Substitutions in a minibinder against a DUF6932 family protein

The target is a DUF6932 family protein from Eubacteriales, possibly a single domain of it.

Target sequence: MDFNEYGLINPGIHEMDMDDFHISFVKQFTTSQRRQLIFDSLLRFVAKMFKDFNIYEIWIDGSYVTEKINPNDVDIVIFFSVEDFIRVSKIWDVIRKDAVNIDPYCAVAVTEENKQKLSSADINTIINKRNYWKGQFGFDREDRPKGIINIKADNIVEYIKGGESGVV

Starting minibinder sequence: GKTLEELVEILEKLKEKFEKTGDPKDTVLPFAITFYDFKMLVEKEGKTEENLKLIERKDKVYDEMMELYYKDDPEKKKKFEKLLKL

Folding the sequences together gives this model.
């Protein structure tokens, strides 16, 4: 993964698998004391979420996806099915309170099924919220544009079941 | 951005619309998003004495909406209730 002169990924949503993410943002940071700990927390959190909910993808952002050696946490957005977003919204504050080393947010996935079954207004609401997260995470604190990492649910499930490439 | 009072008023209007029409289109999803937005705004502003009544209103209207939404699907209601015990 290439970082620009500000230590940021170039703007856009960049699809990766979990193995490439682990190599690029954990193993390549050989002096980091925090990155493996945060990655382990992310795996436990995501595994727990995938157990109970139908999830399509996650976005990973914040200082974790920069050249910062020791970020404090990782920011993510989890894209749920419509039904599971409705259910999870009730308890999301409890989920966030219990999320160690992670700053998680939730949204509704844009899918072919949703495009066929939801009204145009509901689809526009989902798209507008997705665009909101692109705006929130597409810039650093100094308003410099930066990239977001996207990981698809199928890859996350394979990684968790396969036991992984990572240590621990 | 909207205030907590504006968000709960939107929740109440969406519940009333769904109650009247029985149609989840243009009601249930905006309700869930508005409910989520309310919770995130409370996290930012804190639980003050000023906003506790709004939080109680938000919880009441959510319970009413979920009873309406799940009334014809007891298996989905069971999954929802199990989730709340997390």
């Amino acid at each position: 993964m290439d970082f620009n002169e500000y230590g940021l990924i170039n703007p856009g949503i960049h699809e990766m698998d979990m193995d490439d993410f682990h190599i690029s943002f954990v193993k390549q940071f050989t002096t980091s004391q925090r990155r493996q700990l945060i990655f382990d927390s992310l795996l436990r959190f995501v595994a727990k979420m995938f157990k109970d909910f139908n999830i399509y993808e996650i976005w990973i952002d914040g200082s974790y996806v920069t050249e910062k050696i020791n970020p404090n946490d990782v920011d993510i957005v989890i894209f749920f099915s419509v039904e599971d977003f409705i259910r999870v919204s009730k308890i999301w504050d409890v989920i966030r309170k219990d999320a160690v080393n992670i700053d998680p947010y939730c949204a509704v996935a844009v899918t072919e099924e949703n495009k066929q079954k939801l009204s145009s207004a509901d689809i526009n609401t989902i798209i507008n919220k997705r665009n909101y997260w692109k705006g929130q995470f597409g810039f650093d604190r100094e308003d410099r544009p930066k990239g977001i990492i996207n990981i698809k649910a199928d890859n996350i499930v394979e990684y968790i079941k396969g036991g992984e490439s990572g240590v621990v | 951005g909207k205030t907590l009072e504006e968000l709960v008023e939107i929740l109440e209007k969406l519940k009333e619309k769904f109650e009247k029409t029985g149609d989840p289109k243009d009601t249930v999803l905006p309700f869930a998003i508005t409910f989520y937005d309310f919770k995130m705004l409370v996290e930012k502003e804190g639980k003050t004495e000023e906003n506790l009544k709004l939080i109680e209103r938000k919880d009441k209207v959510y319970d009413e909406m979920m009873e309406l939404y799940y009334k014809d699907d007891p298996e989905k209601k069971k999954k929802f209730e199990k989730l709340l015990k997390l």

All structures and binding changes described here were predicted by computation, and none was checked by measurement.

The first mutant, K39R, was predicted to be a weaker binder than the starting design. Lys39, in binder helix 2, had formed a salt bridge with target Asp93, rested against that residue and hydrogen bonded to the backbone of target Ser89 and Lys90. Arginine kept only the salt bridge. Its broad, flat guanidinium group probably fitted this spot less well than the compact amine of lysine, despite the same charge.

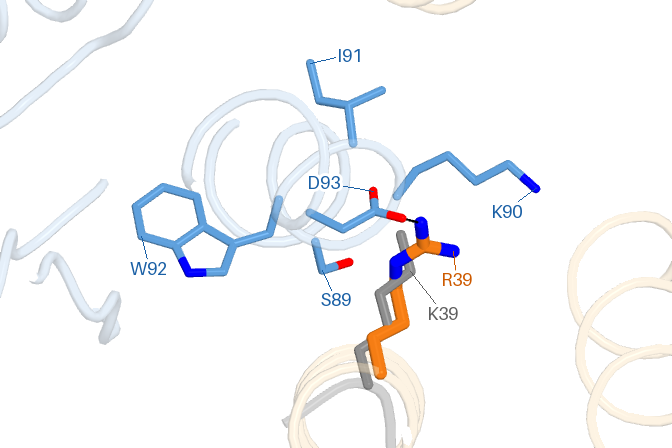
K39R beside target Ser89, Lys90 and Asp93, with the old side chain in gray, the new one in orange and target residues in blue. These views use one predicted model apiece and draw its polar contacts as dashes; the text goes by what most predictions agree on, which may be fewer bonds.

Y69K+K76Y was computed to be neutral. In binder helix 3, the hydrogen bond from Tyr69 to target Glu83 became a salt bridge from lysine. In helix 4, Lys76 had only grazed Glu83, and tyrosine made no lasting contact. One polar partner for the carboxylate may have been as good as another, although the substitutions could have offset each other. The starting design remained the parent.

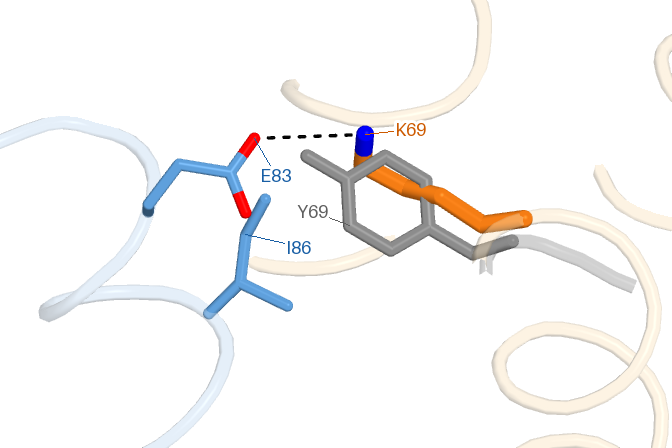
Y69K near target Glu83 and Ile86.

F80G was predicted to be harmless. Phe80, in binder helix 4, had lain against target Arg87, which glycine hardly reached. Aromatic rings often pair well with arginine, but this one apparently contributed little overall. With no gain, the substitution was not kept.

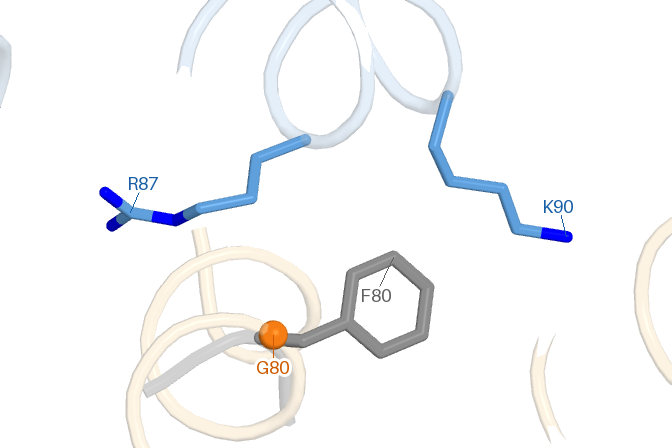
F80G near target Arg87 and Lys90.

A32G was expected to give a far weaker binder. Ala32, in binder helix 2, had nestled against target Phe85 and Ile86, and the mutant could not be placed on the target with confidence, so its contacts are unknown. Glycine removes a methyl group and makes a helix more flexible. Either could plausibly have undermined the fit against this hydrophobic patch.

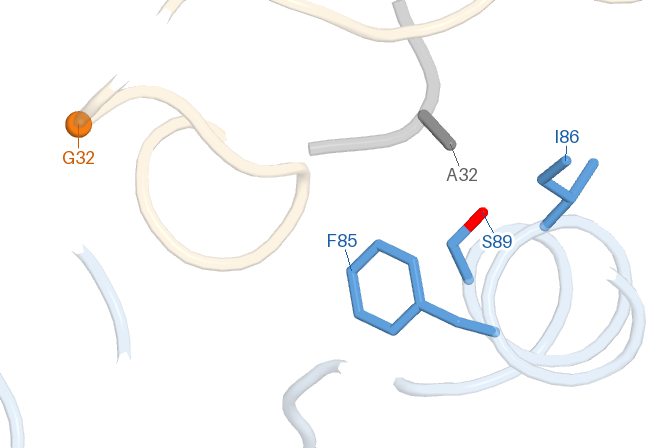
A32G, with the mutant laid onto the parent's pose, near target Phe85, Ile86 and Ser89.

With I33L, predicted binding stayed about the same. Ile33, also in binder helix 2, had touched target Phe85, and leucine kept that contact while reaching target Thr125. The site seemed to accept either aliphatic shape without rewarding the extra contact, and the parent was retained.

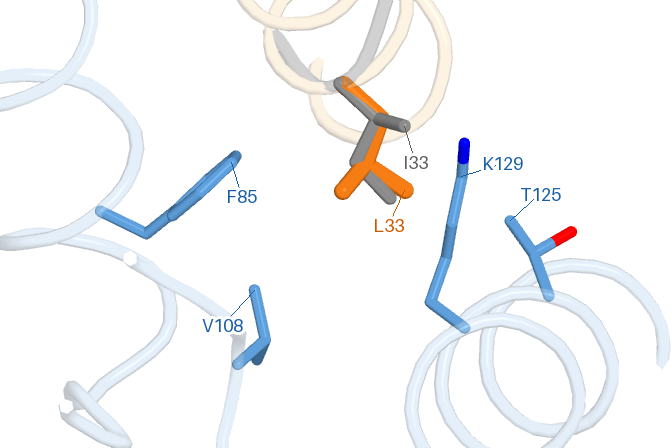
I33L near target Phe85, Thr125 and Lys129.

F80H was predicted to be helpful and became the new parent. Histidine only brushed target Arg87, where phenylalanine had made fuller contact, while binder Tyr69 gained a contact with target Ile86. Since glycine here had been neutral, simply removing the phenyl ring was unlikely to be the cause. The smaller, polar ring may have let the neighboring helices settle differently, but the contacts offer no firm explanation.

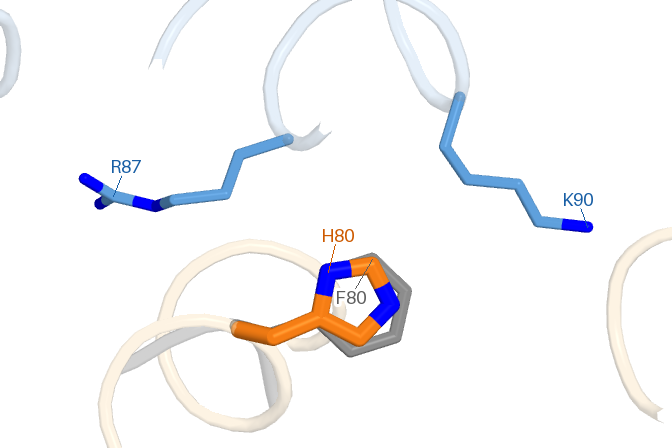
F80H near target Arg87 and Lys90.

Next came L83I+L84V, which was computed to be favorable and was carried forward. Both positions lie in binder helix 4. Leu83 had touched target Phe53, Arg87 and Ile91, and isoleucine retained Phe53 and Arg87. Leu84 had leaned on target Lys90, and valine reached Arg87 as well. Binder Leu86 also gained a contact with target Val94. The beta-branched side chains may have seated this end of the binder better against the nonpolar stems of arginine and lysine, but neither was tested alone.

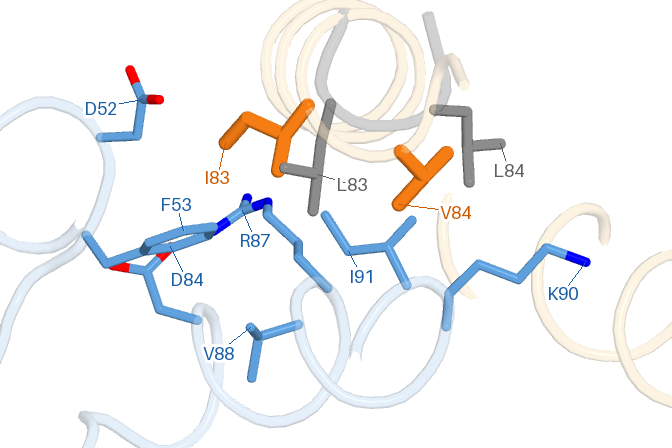
L83I+L84V near target Phe53, Arg87, Lys90 and Ile91.

L86R was predicted to be harmful, so leucine stayed. At the binder's C-terminus, Leu86 had covered target Ile91 and Val94, whereas arginine scarcely met Ile91 and lost Val94. A charged side chain was probably a poor match for this nonpolar surface, and the nearby target Lys90 offered only a like charge.

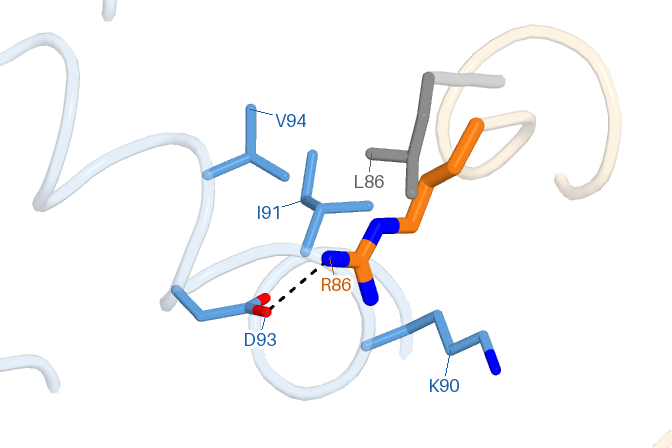
L86R near target Lys90, Ile91 and Val94.

K2L had no appreciable effect on computed binding and was not adopted. Neither lysine nor leucine made a persistent target contact from the binder's N-terminal loop. The contact between binder Leu86 and target Val94 disappeared, which suggests that it was not essential.

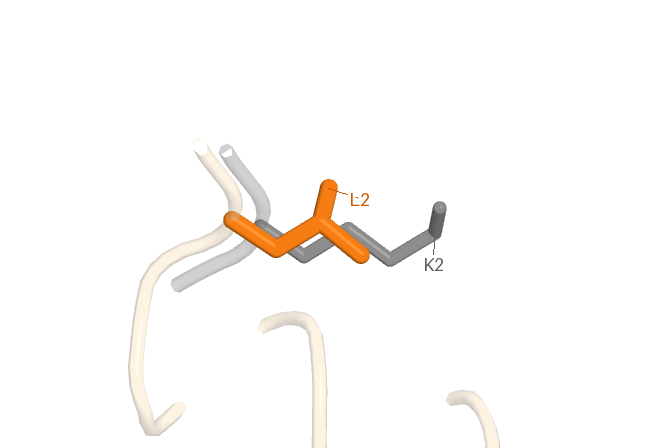
K2L, with no target residue close enough to be drawn.

L86W was predicted to be harmless, without improving on the parent. Tryptophan kept the contact with target Ile91, gave up Val94, spread across target Lys48, Asp52, Phe53 and Ile95, and hydrogen bonded to Asp52. Elsewhere, binder Glu43 drew against target Arg96, while binder Val84 lost target Arg87. Together with L86R, this suggested that the position needed a largely nonpolar side chain but gained nothing from a bigger footprint. Leucine again stayed.

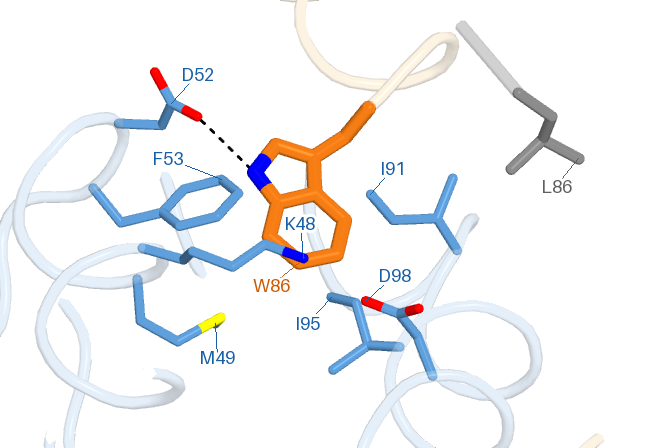
L86W, with the parent laid onto the mutant's pose, near target Lys48, Asp52, Phe53, Ile91 and Ile95.

The mutant K25E+V84W was expected to be a weaker binder and was dropped. Lys25, in the binder loop before helix 2, had skimmed target Lys117 and Asp122, and glutamate instead lay against target Ser119. Trp84 kept the valine's contact with target Lys90 but exchanged target Arg87 for Ile91. Binder Tyr69 also lost its packing against target Glu83 and Ile86. The bulky indole may have shifted the binder, or the added negative charge may have been unwelcome near Asp122. This mutant could not distinguish the two.

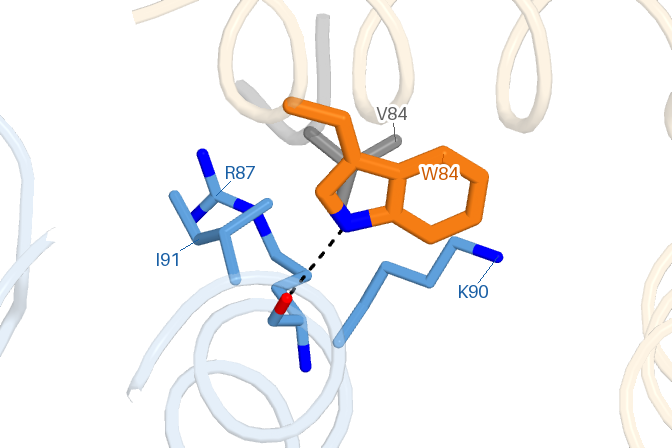
V84W near target Arg87, Lys90 and Ile91.

I33V was computed to be neutral and was not kept. Like leucine before it, valine touched target Phe85 and Thr125. Binder Tyr36 gained contacts with target Lys129 and Trp133, and binder Glu43 with target Arg96, while binder Leu86 lost target Val94. Isoleucine, leucine and valine thus appeared interchangeable here, perhaps because each could cover Phe85.

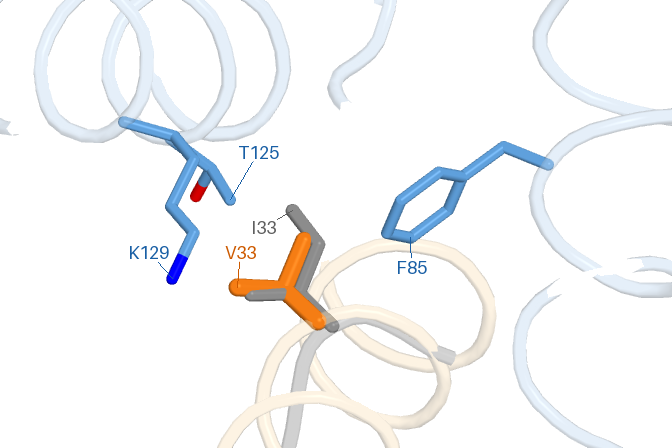
I33V near target Phe85, Thr125 and Lys129.

For K39R+K76Y, the prediction was strongly unfavorable. Arg39 stayed against target Asp93 and kept the salt bridge, but again lacked the lysine's hydrogen bond to the backbone of target Lys90. Tyr76 gave up the lysine's faint contacts with target Glu83 and Arg87. Binder Lys79 and Val84 lost their packing on Arg87, and binder Tyr69 lost target Ile86. There were gains too: binder Lys25 met target Ser119, binder Tyr62 hydrogen bonded to the Ile86 backbone, and binder Asp63 paired with Lys90. The earlier single mutant made K39R the likelier culprit, but the larger drop could also have involved K76Y or the changed parent. Neither substitution was kept.

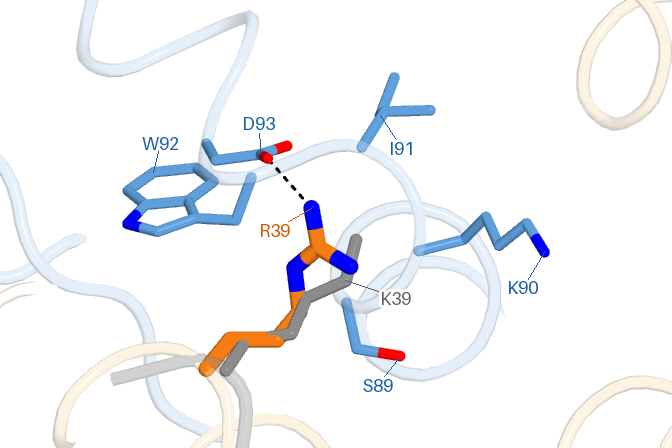
K39R near target Ser89, Lys90 and Asp93.

F35I left predicted binding essentially unchanged, and the parent stood. Phe35, in binder helix 2, had spanned target Ser89 and Lys90. Isoleucine reached only Ser89, while binder Lys39 moved against Lys90, possibly compensating. Binder Tyr36 lost its contact with target Phe85 and its hydrogen bond to the backbone of target Cys106. An aromatic ring at position 35 therefore seemed optional.

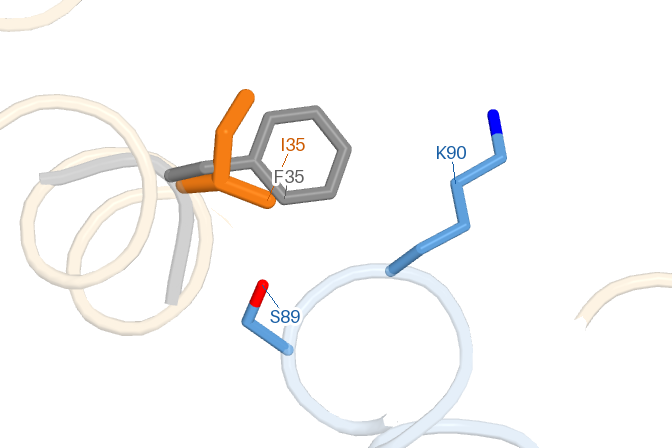
F35I near target Ser89 and Lys90.

K58A was predicted to be helpful and gave the next parent. Neither lysine nor alanine at this position in binder helix 3 made a stable target contact. Nearby, binder Tyr62 regained the hydrogen bond to the target Ile86 backbone and binder Asp63 the salt bridge with target Lys90, both present in the starting design. Binder Tyr69 lost its packing against target Glu83. Alanine favors helices, and removing a positive charge may have helped the binder's acidic residues engage Lys90. This indirect explanation is tentative, since the same bonds had also appeared in the unfavorable K39R+K76Y mutant.

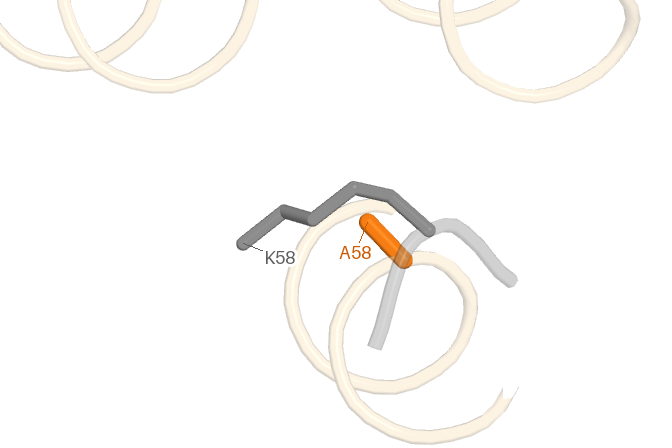
K58A, with no target residue close enough to be drawn.

K25S was computed to be harmless but brought no gain. Lys25 in this parent had rested on target Ser119, while serine only brushed Ser119 and target Asp122. Neighboring binder Asp26 traded its hydrogen bond to Ser119 for contact with target Ala121. This loop apparently did not need a positive charge at position 25, and the parent was kept.

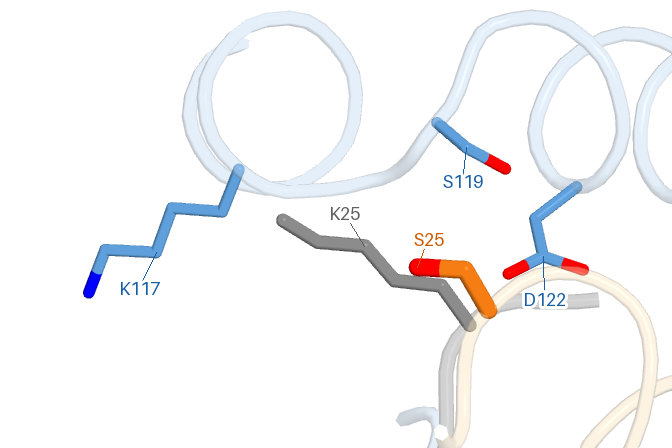
K25S near target Lys117, Ser119 and Asp122.

The best design overall carried K58A+F80H+L83I+L84V. It was expected to be a far stronger binder than the starting design, and its interface was modelled with confidence.

Final minibinder sequence: GKTLEELVEILEKLKEKFEKTGDPKDTVLPFAITFYDFKMLVEKEGKTEENLKLIERADKVYDEMMELYYKDDPEKKKKHEKIVKL

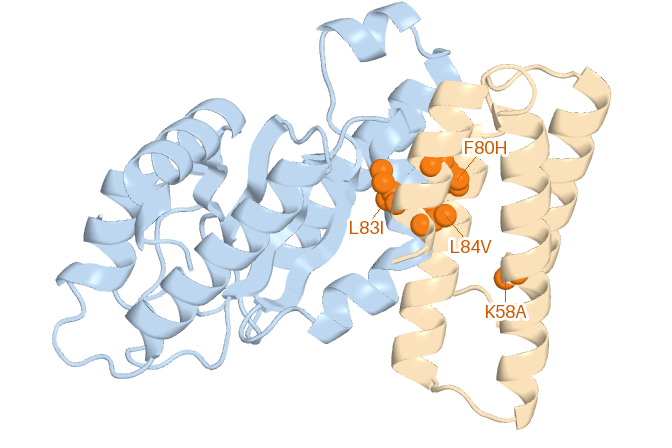
The whole final complex, with the target in pale blue, the binder in pale orange and side chains that differ from the start as orange spheres.

For this target, the predictions favor keeping the core of binder helix 2 intact. That means alanine at position 32 against target Phe85 and Ile86, and lysine at 39 to reach both target Asp93 and the Lys90 backbone. Position 33 accepts several aliphatic side chains, and 35 either phenylalanine or isoleucine. Other binder residues carry much of the modelled interface but were never varied: Val28, Leu29, Tyr36 and Met40 cover target Ile86, Ile126, Phe85 and Trp92, while Asp37 pairs with target Lys129, Glu43 with Arg96, and Asp59 and Asp63 with Lys90. Binder Tyr62 and Met66 also meet target Ile86, and Tyr69 and Tyr70 supply hydrogen bonds to target Glu83.

Around this core, the predictions favor alanine at binder position 58, histidine at 80, the isoleucine and valine pair at 83 and 84 against target Phe53, Arg87 and Lys90, and a nonpolar residue at 86 beside target Ile91. They argue against glycine at binder position 32, arginine at 39 or 86, and glutamate at 25 combined with tryptophan at 84. They also give little reason to add bulk merely to touch more of the target.